# Mutating a minibinder against chemotaxis protein CheW

The target is chemotaxis protein CheW from Spirochaeta.

Target sequence: MSENYDNKTRDGAIETGKADDEEEDLLVSQLNMDISNQFVVFSVADEEYGVPILAVQEIISLPNLTRIPGVPKYIPGIINLRGNIIPLYELRIKFKLEKEELDSNTIVIIAETGDENSSRTVGFIVDSVSDVLSITPENLSEKPEFSKNVDARFIEKIGKVGNRMIIIINLTDFFSESEQSVLDNVIQ

Starting binder sequence: MLRLIVKEIEAENGKIFDAIYRSDDGRGTLEIYREDGALLFHEDYNEDLPDEKVEREFAAKVEKFVNQ

Backbone model:
């Protein structure tokens, strides 16, 4: 009989034919790899925010920005991404935080907002993107009211992973009807 | 900077897949997910792939799972 090459003693057992620990580890790995639990985590000022990875199309550096006069301050303009006109949304301004200058190092998260009846692709201008993080449902909780700077309308849930508190953004109801009208006019 | 490309791919037979490419520090990772969220394919690259190659890899890997 062939000897097993990997006589590891991690569990102190030599039962290579039994895979109970391996099967449990594989199941836990599959749960952690569930795409519906993955979030793109980013920063605006001193807070970390998250959006579901499946709502994101891509993350880019700010390309040439076309400014649009006569719109709210939180819409600095539009970009042309491979023929698609995408309005930009400056989260710092929307959250009533101090403005930062936009430049070629500015990070834009291209994401889908709304629901199946009124979806819209927008570019969120953020301070930085941290990582893609798995946040399982047991680590998501209902939002409390924490910050004067972030209206509860923009918050879906609060995620906690280790010492990190991540504000999950409500992309479905992110834009009011009046904001949708402004965005429609910017694209035209 | 984290580079991320996420694409929903509908195969000819109507099956839906989610394809994710990400790279950080000049190394890429490509993953294909079944519609229920289960991971079907994972590959690490020693380089960051250009957009055109990412799109070709998405299509090729999804094709492998269309009939499964």

All structures and binding outcomes here are computed predictions, not measurements.

## The binder's loops and strands

Could Asp36Lys cost the binder some of its predicted grip on the target?

Result: Yes, the modelled grip loosens greatly. Asp36, in a binder loop, only grazes the target's Asp34, and with lysine the binder cannot be placed reliably. A positive charge might seem a better neighbour for an aspartate, so this contact does not explain the loss. The starting design remains the incumbent, the best design so far.

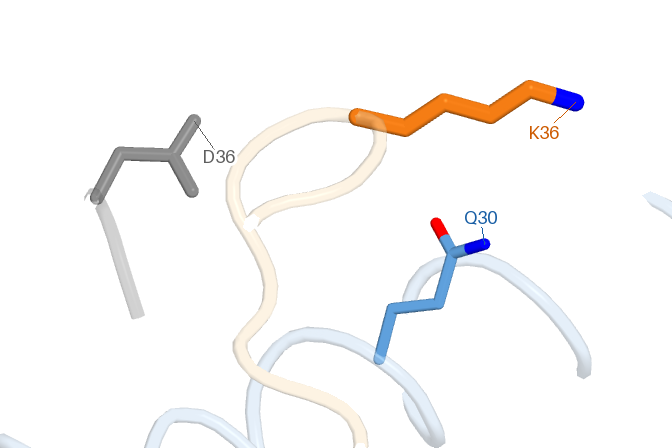
Asp36Lys laid onto the earlier pose near the target's Gln30, with the old side chain gray, the new one orange and the target residue blue. The close-ups each come from a single predicted structure, whose polar contacts are dashed; the discussion ignores those that don't recur across predictions.

What is the predicted effect of Arg22Tyr on binding?

Result: Negative. Arg22, on the binder's second strand, rests against the target's Val132, whereas tyrosine finds no lasting partner. The binder moves, and its Tyr33 loses a hydrogen bond to the target's Gln38. A rigid ring may fit here less well than a flexible chain.

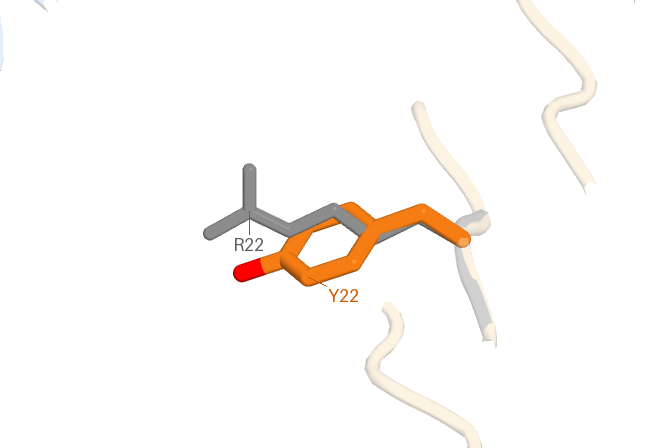
Arg22Tyr, with the old binder laid onto the new pose and no target residue near enough to draw.

Is the Ile20Glu variant predicted to strengthen or weaken binding?

Result: It is predicted to weaken it. Ile20, on the binder's second strand, lies against the target's Ile35 and Ile53. Glutamate keeps only Ile53, which the binder's Val6 now also reaches. The likely cost is placing a charge beside two hydrophobic side chains.

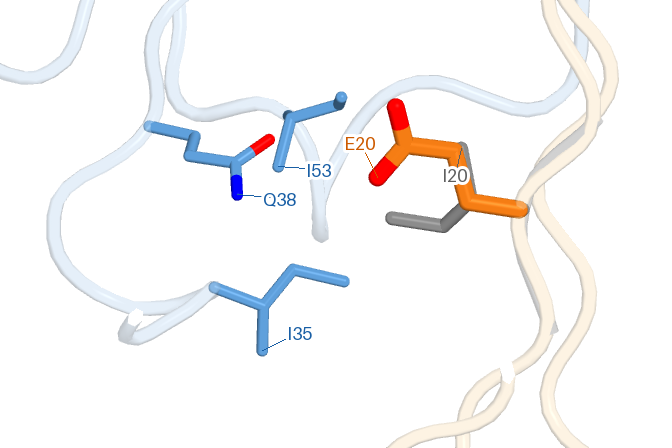
Ile20Glu near the target's Ile35, Gln38 and Ile53, with the old binder laid onto the new pose.

Compared with the incumbent, does Leu4Thr improve predicted binding?

Result: No, predicted binding declines sharply. Leu4, on the binder's first strand, nestles against the target's Ile53 and Ile59 and forms a backbone hydrogen bond with Ile59. The variant has no dependable bound arrangement. Threonine is probably too short and too polar for this hydrophobic patch.

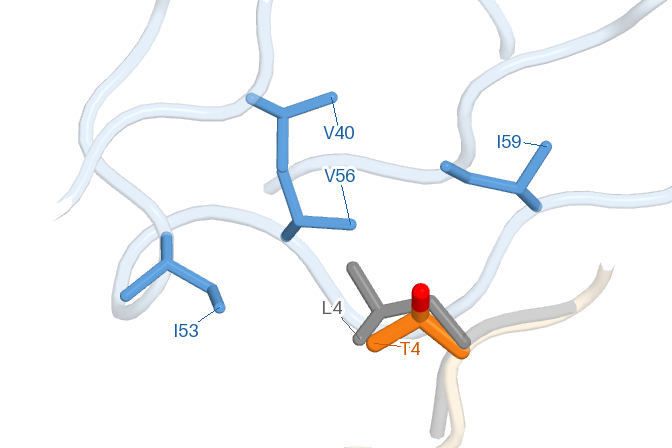
Leu4Thr laid onto the earlier pose, among the target's Val40, Ile53, Val56 and Ile59.

Does Leu39Asn damage the modelled interface?

Result: No, binding is predicted to hold, and the incumbent stays. Leu39, in a binder loop, leans on the target's Met33, which asparagine only brushes. As the binder resettles, its Arg22 replaces its Tyr33 as hydrogen-bond partner to the target's Gln38. Close contact with Met33 appears dispensable.

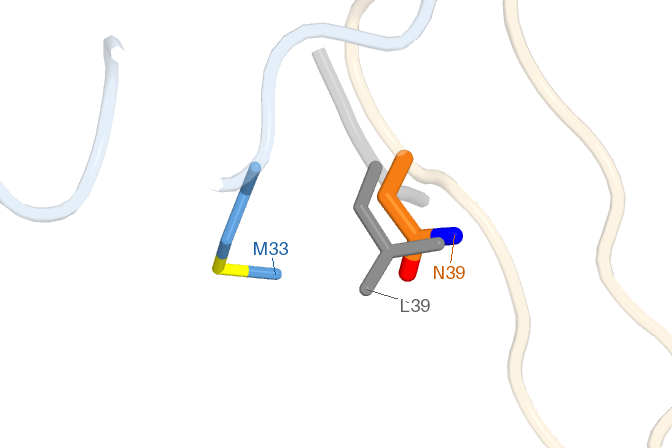
Leu39Asn beside the target's Met33.

Could Leu4Val loosen the binder's predicted grip?

Result: Yes, the modelled grip loosens. Valine keeps leucine's contacts with the target's Ile53 and Ile59, including the backbone hydrogen bond, while the binder moves and its Arg22 gains a hydrogen bond to the target's Gln38. These contacts leave the loss unexplained. Valine and threonine are both shorter than leucine and branch nearer the backbone, so reach and shape may matter, with threonine's polarity adding to the cost.

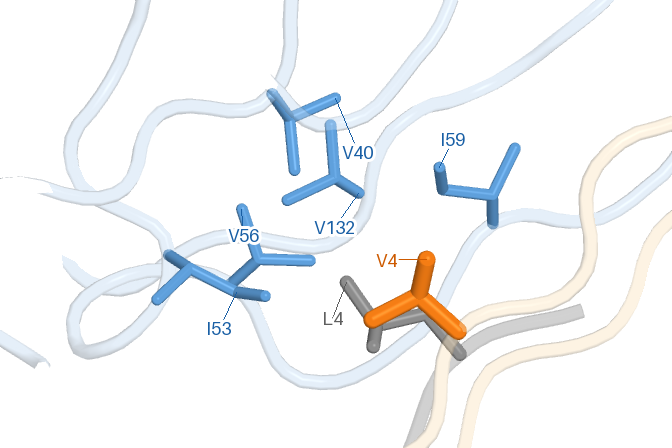
Leu4Val among the target's Val40, Ile53, Val56, Ile59 and Val132.

## The hydrophobic surface around the target's Ile35, Leu54 and Val56

How is Asp18His predicted to affect binding?

Result: Positively. Both residues, on the binder's second strand, sit against the target's Leu54, although the binder settles differently after the mutation. A largely uncharged ring plausibly suits that leucine better than a carboxylate, which prefers water. This variant becomes the incumbent, so His18 is kept.

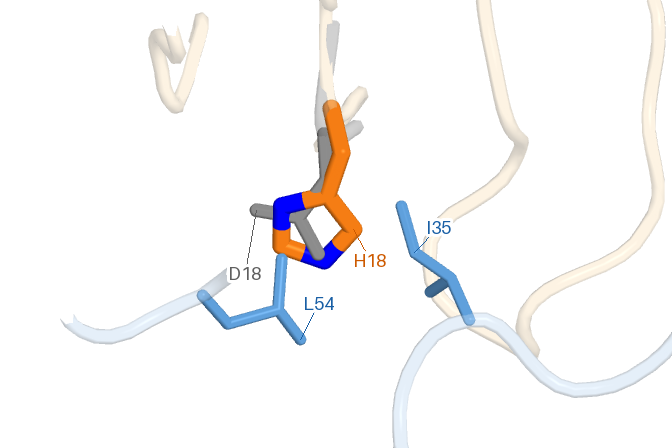
Asp18His beside the target's Ile35 and Leu54.

Is Tyr33Thr expected to strengthen or weaken binding?

Result: It is expected to weaken it greatly. Tyr33, on the binder's third strand, presses against the target's Ile35, which threonine scarcely reaches. The binder is repositioned, and its Ile20 loses contact with the target's Ile53. A small side chain seems unable to fill the space the ring occupies.

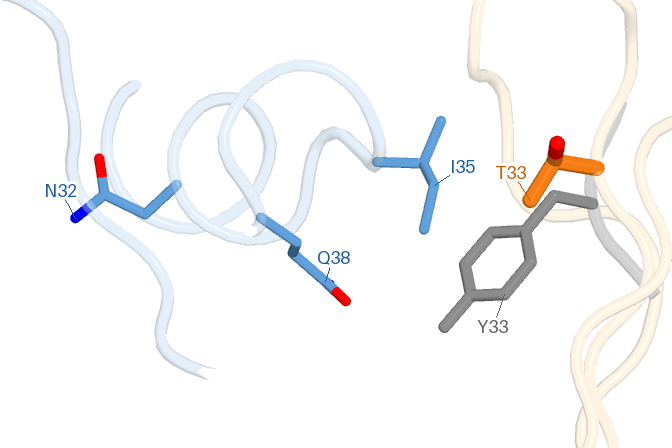
Tyr33Thr near the target's Asn32, Ile35 and Gln38.

Against the incumbent, does the Gly37Val variant show better predicted binding?

Result: No, predicted binding declines. In the incumbent, the binder's loop residue Gly37 lightly touches the target's Met33, Asp34 and Ile35. Valine meets the target's Leu26 instead, in an altered pose. Glycine allows backbone shapes that valine resists, which may help this loop lie along the target.

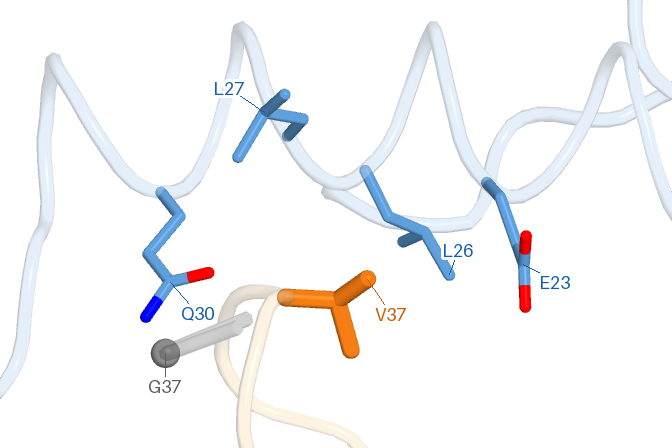
Gly37Val near the target's Glu23, Leu26, Leu27 and Gln30, with the old binder laid onto the new pose.

Is Val6Asp predicted to damage the interface?

Result: Yes, computed binding suffers badly. Val6, on the binder's first strand, contacts the target's Val56 and makes a backbone hydrogen bond with Gln57. Aspartate keeps that bond but leaves Val56 to lie against Gln57, and in the new pose the binder's Leu2 reaches the target's Ile59. Backbone pairing apparently cannot make up for trading a hydrophobic contact for a charge.

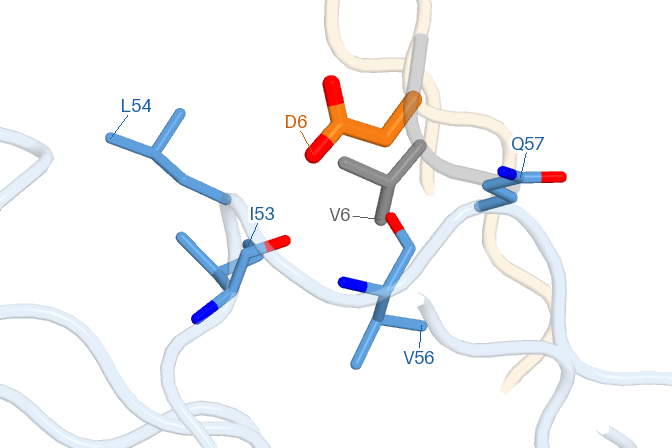
Val6Asp among the target's Ile53, Leu54, Val56 and Gln57.

Could Ile20Val cost the binder some of its modelled grip?

Result: No, the predicted grip tightens. Valine, one carbon smaller, only skims the target's Ile35 and Ile53, where isoleucine makes firmer contact, so the contacts alone do not explain the gain. The binder also moves, and a smaller residue may let its sheet seat better. This suggests that glutamate's drawback here is charge more than lost contact. Val20 joins His18 in the new incumbent.

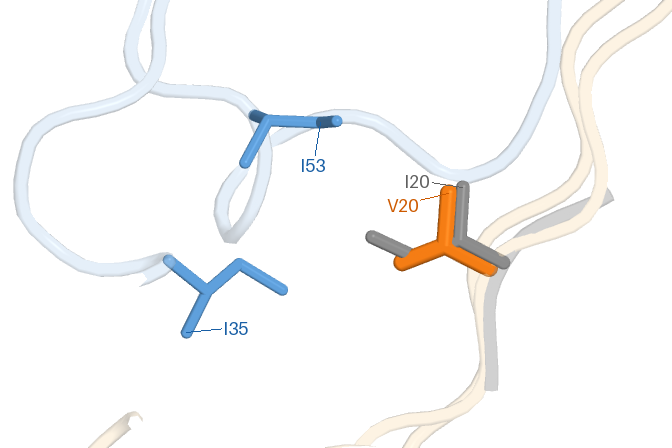
Ile20Val beside the target's Ile35 and Ile53.

What is the computed effect of Tyr33Met on binding, in brief?

Result: Strongly negative. Methionine still contacts the target's Ile35 but lacks tyrosine's hydrogen bond to Gln38. The binder moves, its Gly37 loses a backbone hydrogen bond with the target's Ile35, and its Asp51 nears the like-charged Glu58 of the target. Since threonine also fares poorly, tyrosine's broad, rigid ring may be what positions this region.

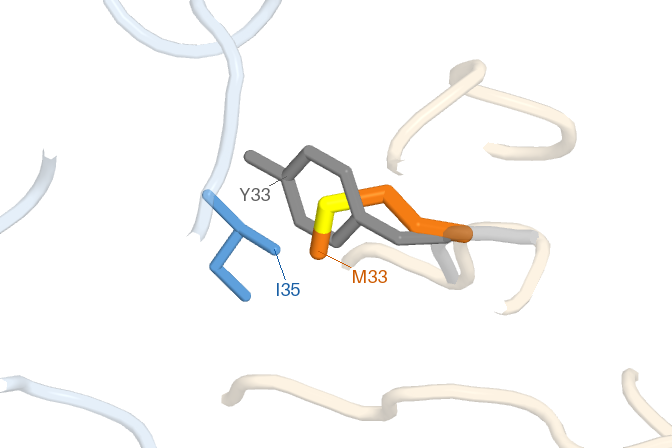
Tyr33Met beside the target's Ile35, with the old binder laid onto the new pose.

## Polar side chains of the target: Glu58, Gln38 and Arg82

Is the Ile5Asp variant predicted to bind more strongly or more weakly?

Result: It is predicted to bind more weakly. Ile5, on the binder's first strand, has only glancing contact with the target's Gln57 and Glu58. Aspartate puts a negative charge close to Glu58, making repulsion the likely cause. Even a lightly engaged position can be sensitive to charge.

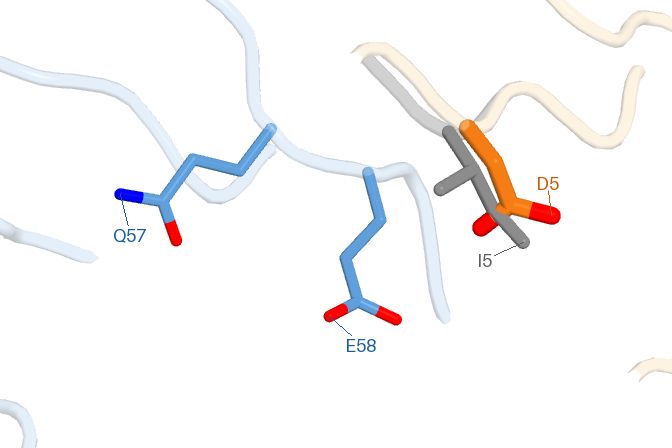
Ile5Asp near the target's Gln57 and Glu58.

Does Arg22Gln improve on the incumbent's predicted binding?

Result: No, predicted binding is on a par, and the binder keeps Arg22. Glutamine gives up arginine's hydrogen bond to the target's Gln38 but stays against Val132, while a change of pose brings the binder's Val20 onto the target's Ile53. Taken with the tyrosine variant, this suggests that a flexible chain reaching Val132 matters more than positive charge.

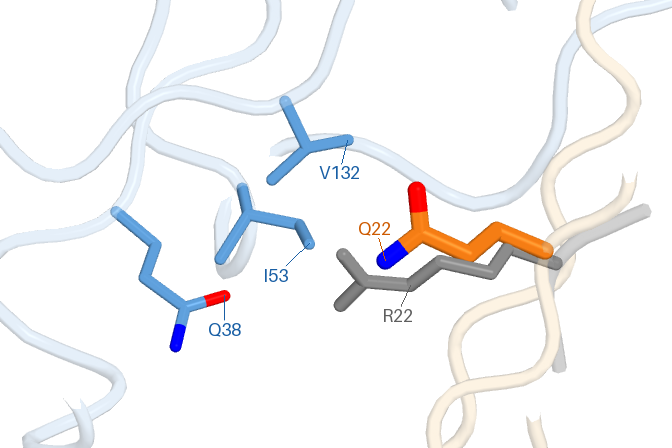
Arg22Gln among the target's Gln38, Ile53 and Val132.

Would Asp51Tyr harm the modelled interface?

Result: No, it is predicted to benefit binding. Asp51, in the binder's helix, hardly reaches the target's Arg82. Tyrosine lies against both Glu58 and Arg82 of the target and forms a hydrogen bond with Arg82. The gain plausibly comes from a ring that covers these long side chains, perhaps helped by removing a negative charge near Glu58. Tyr51 joins His18 and Val20 in the incumbent.

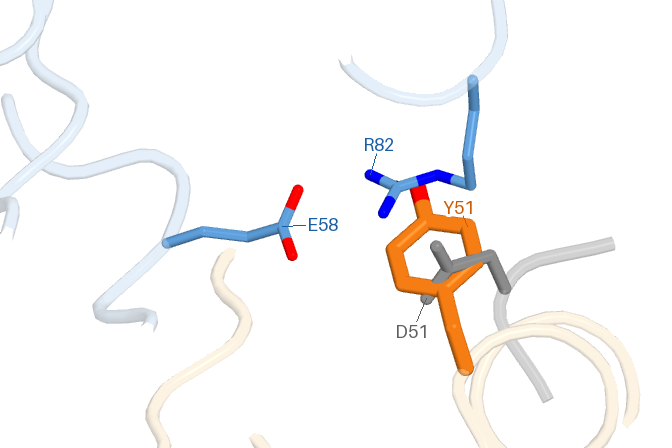
Asp51Tyr beside the target's Glu58 and Arg82.

## The binder's N-terminal loop and fourth strand

Could Leu2Tyr take away some of the predicted grip?

Result: No, the modelled grip stays about the same, and the binder keeps Leu2. This loop leucine grazes the target's Ile59, Val129 and Val132. Tyrosine meets Ile59 and Val129 more fully as the binder adjusts, but the closer contact brings no clear advantage.

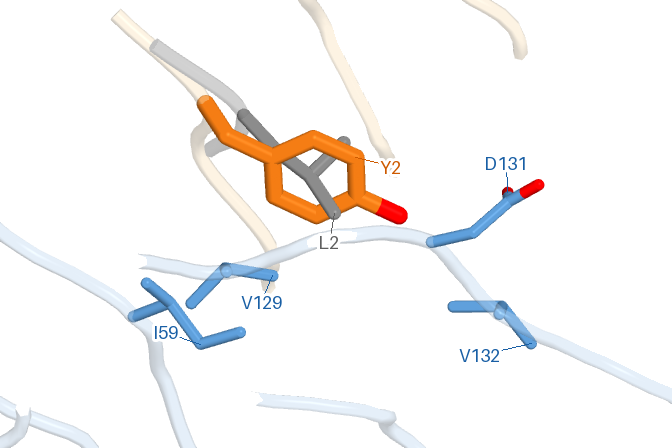
Leu2Tyr near the target's Ile59, Val129, Asp131 and Val132.

What is the predicted effect of Leu40Gly on binding?

Result: Neutral. Neither leucine nor glycine at this position on the binder's fourth strand makes consistent contact with the target, which probably explains the tolerance. The incumbent is unchanged.

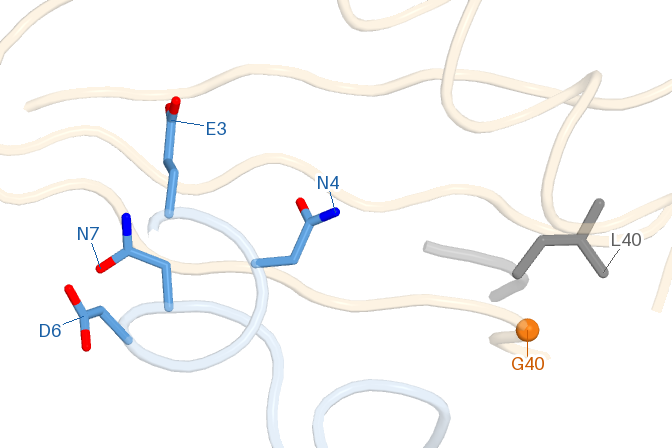
Leu40Gly with the target's Glu3, Asn4, Asp6 and Asn7.

Is Met1Gln predicted to strengthen or weaken binding?

Result: Neither; predicted binding stays about the same, and the binder keeps Met1. This terminal residue rests on the target's Ile60, Ser61 and Ile107, whereas glutamine only brushes Ile107. The binder moves, and its Tyr33 loses the hydrogen bond to the target's Gln38. Neither that bond nor the terminal contacts appear essential.

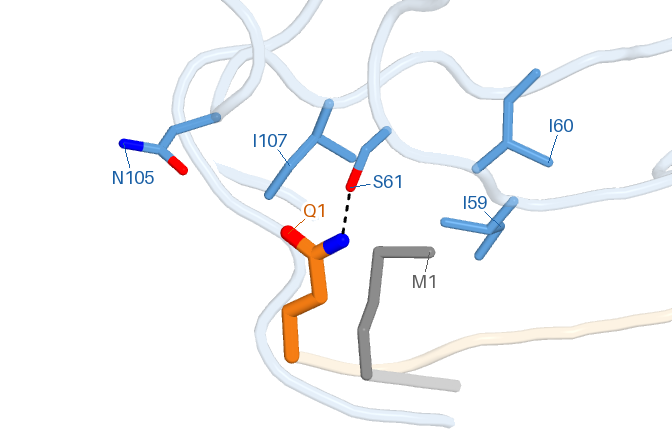
Met1Gln near the target's Ile59, Ile60, Ser61, Asn105 and Ile107.

## The whole interface

The best design overall is Asp18His/Ile20Val/Asp51Tyr. It is predicted to bind far better than the starting design, and its interface is modelled with confidence.

Final binder sequence: MLRLIVKEIEAENGKIFHAVYRSDDGRGTLEIYREDGALLFHEDYNEDLPYEKVEREFAAKVEKFVNQ

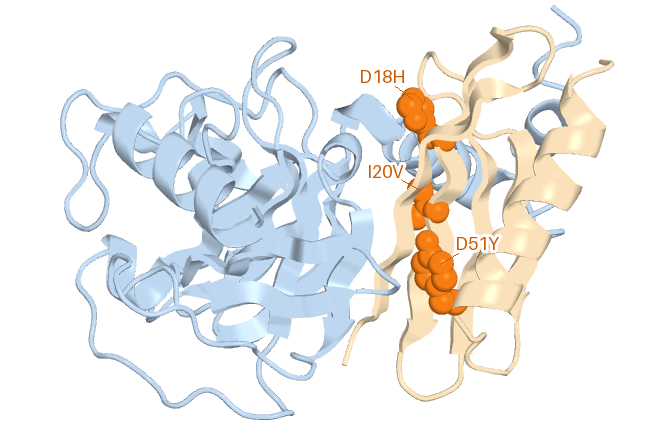
The final complex, with the target pale blue, the binder pale orange and the side chains of Asp18His/Ile20Val/Asp51Tyr as orange spheres.

The predictions favor a binder whose first strand pairs with the target's backbone at Gln57 and Ile59, while hydrophobic side chains cover the target's Ile53, Val56 and Ile59. Leucine at binder position 4 and valine at 6 do that work. Beside the target's Ile35, they favor tyrosine at binder position 33 and a loop that retains Asp36 and Gly37, though the role of Asp36 is unexplained.

Around this core, the preferred binder residues are histidine at 18 against the target's Leu54, a small hydrophobic valine at 20, flexible arginine or glutamine at 22 against the target's Val132, and tyrosine at 51 across the target's Glu58 and Arg82. Binder positions 1, 2, 39 and 40 each tolerate the one mutation tried.

The predictions argue against acidic residues at binder positions 5, 6 and 20, where they face the target's Glu58 or its hydrophobic surface. They also disfavor shortening the binder's Leu4, removing the ring of Tyr33, and placing tyrosine at 22, lysine at 36 or valine at 37.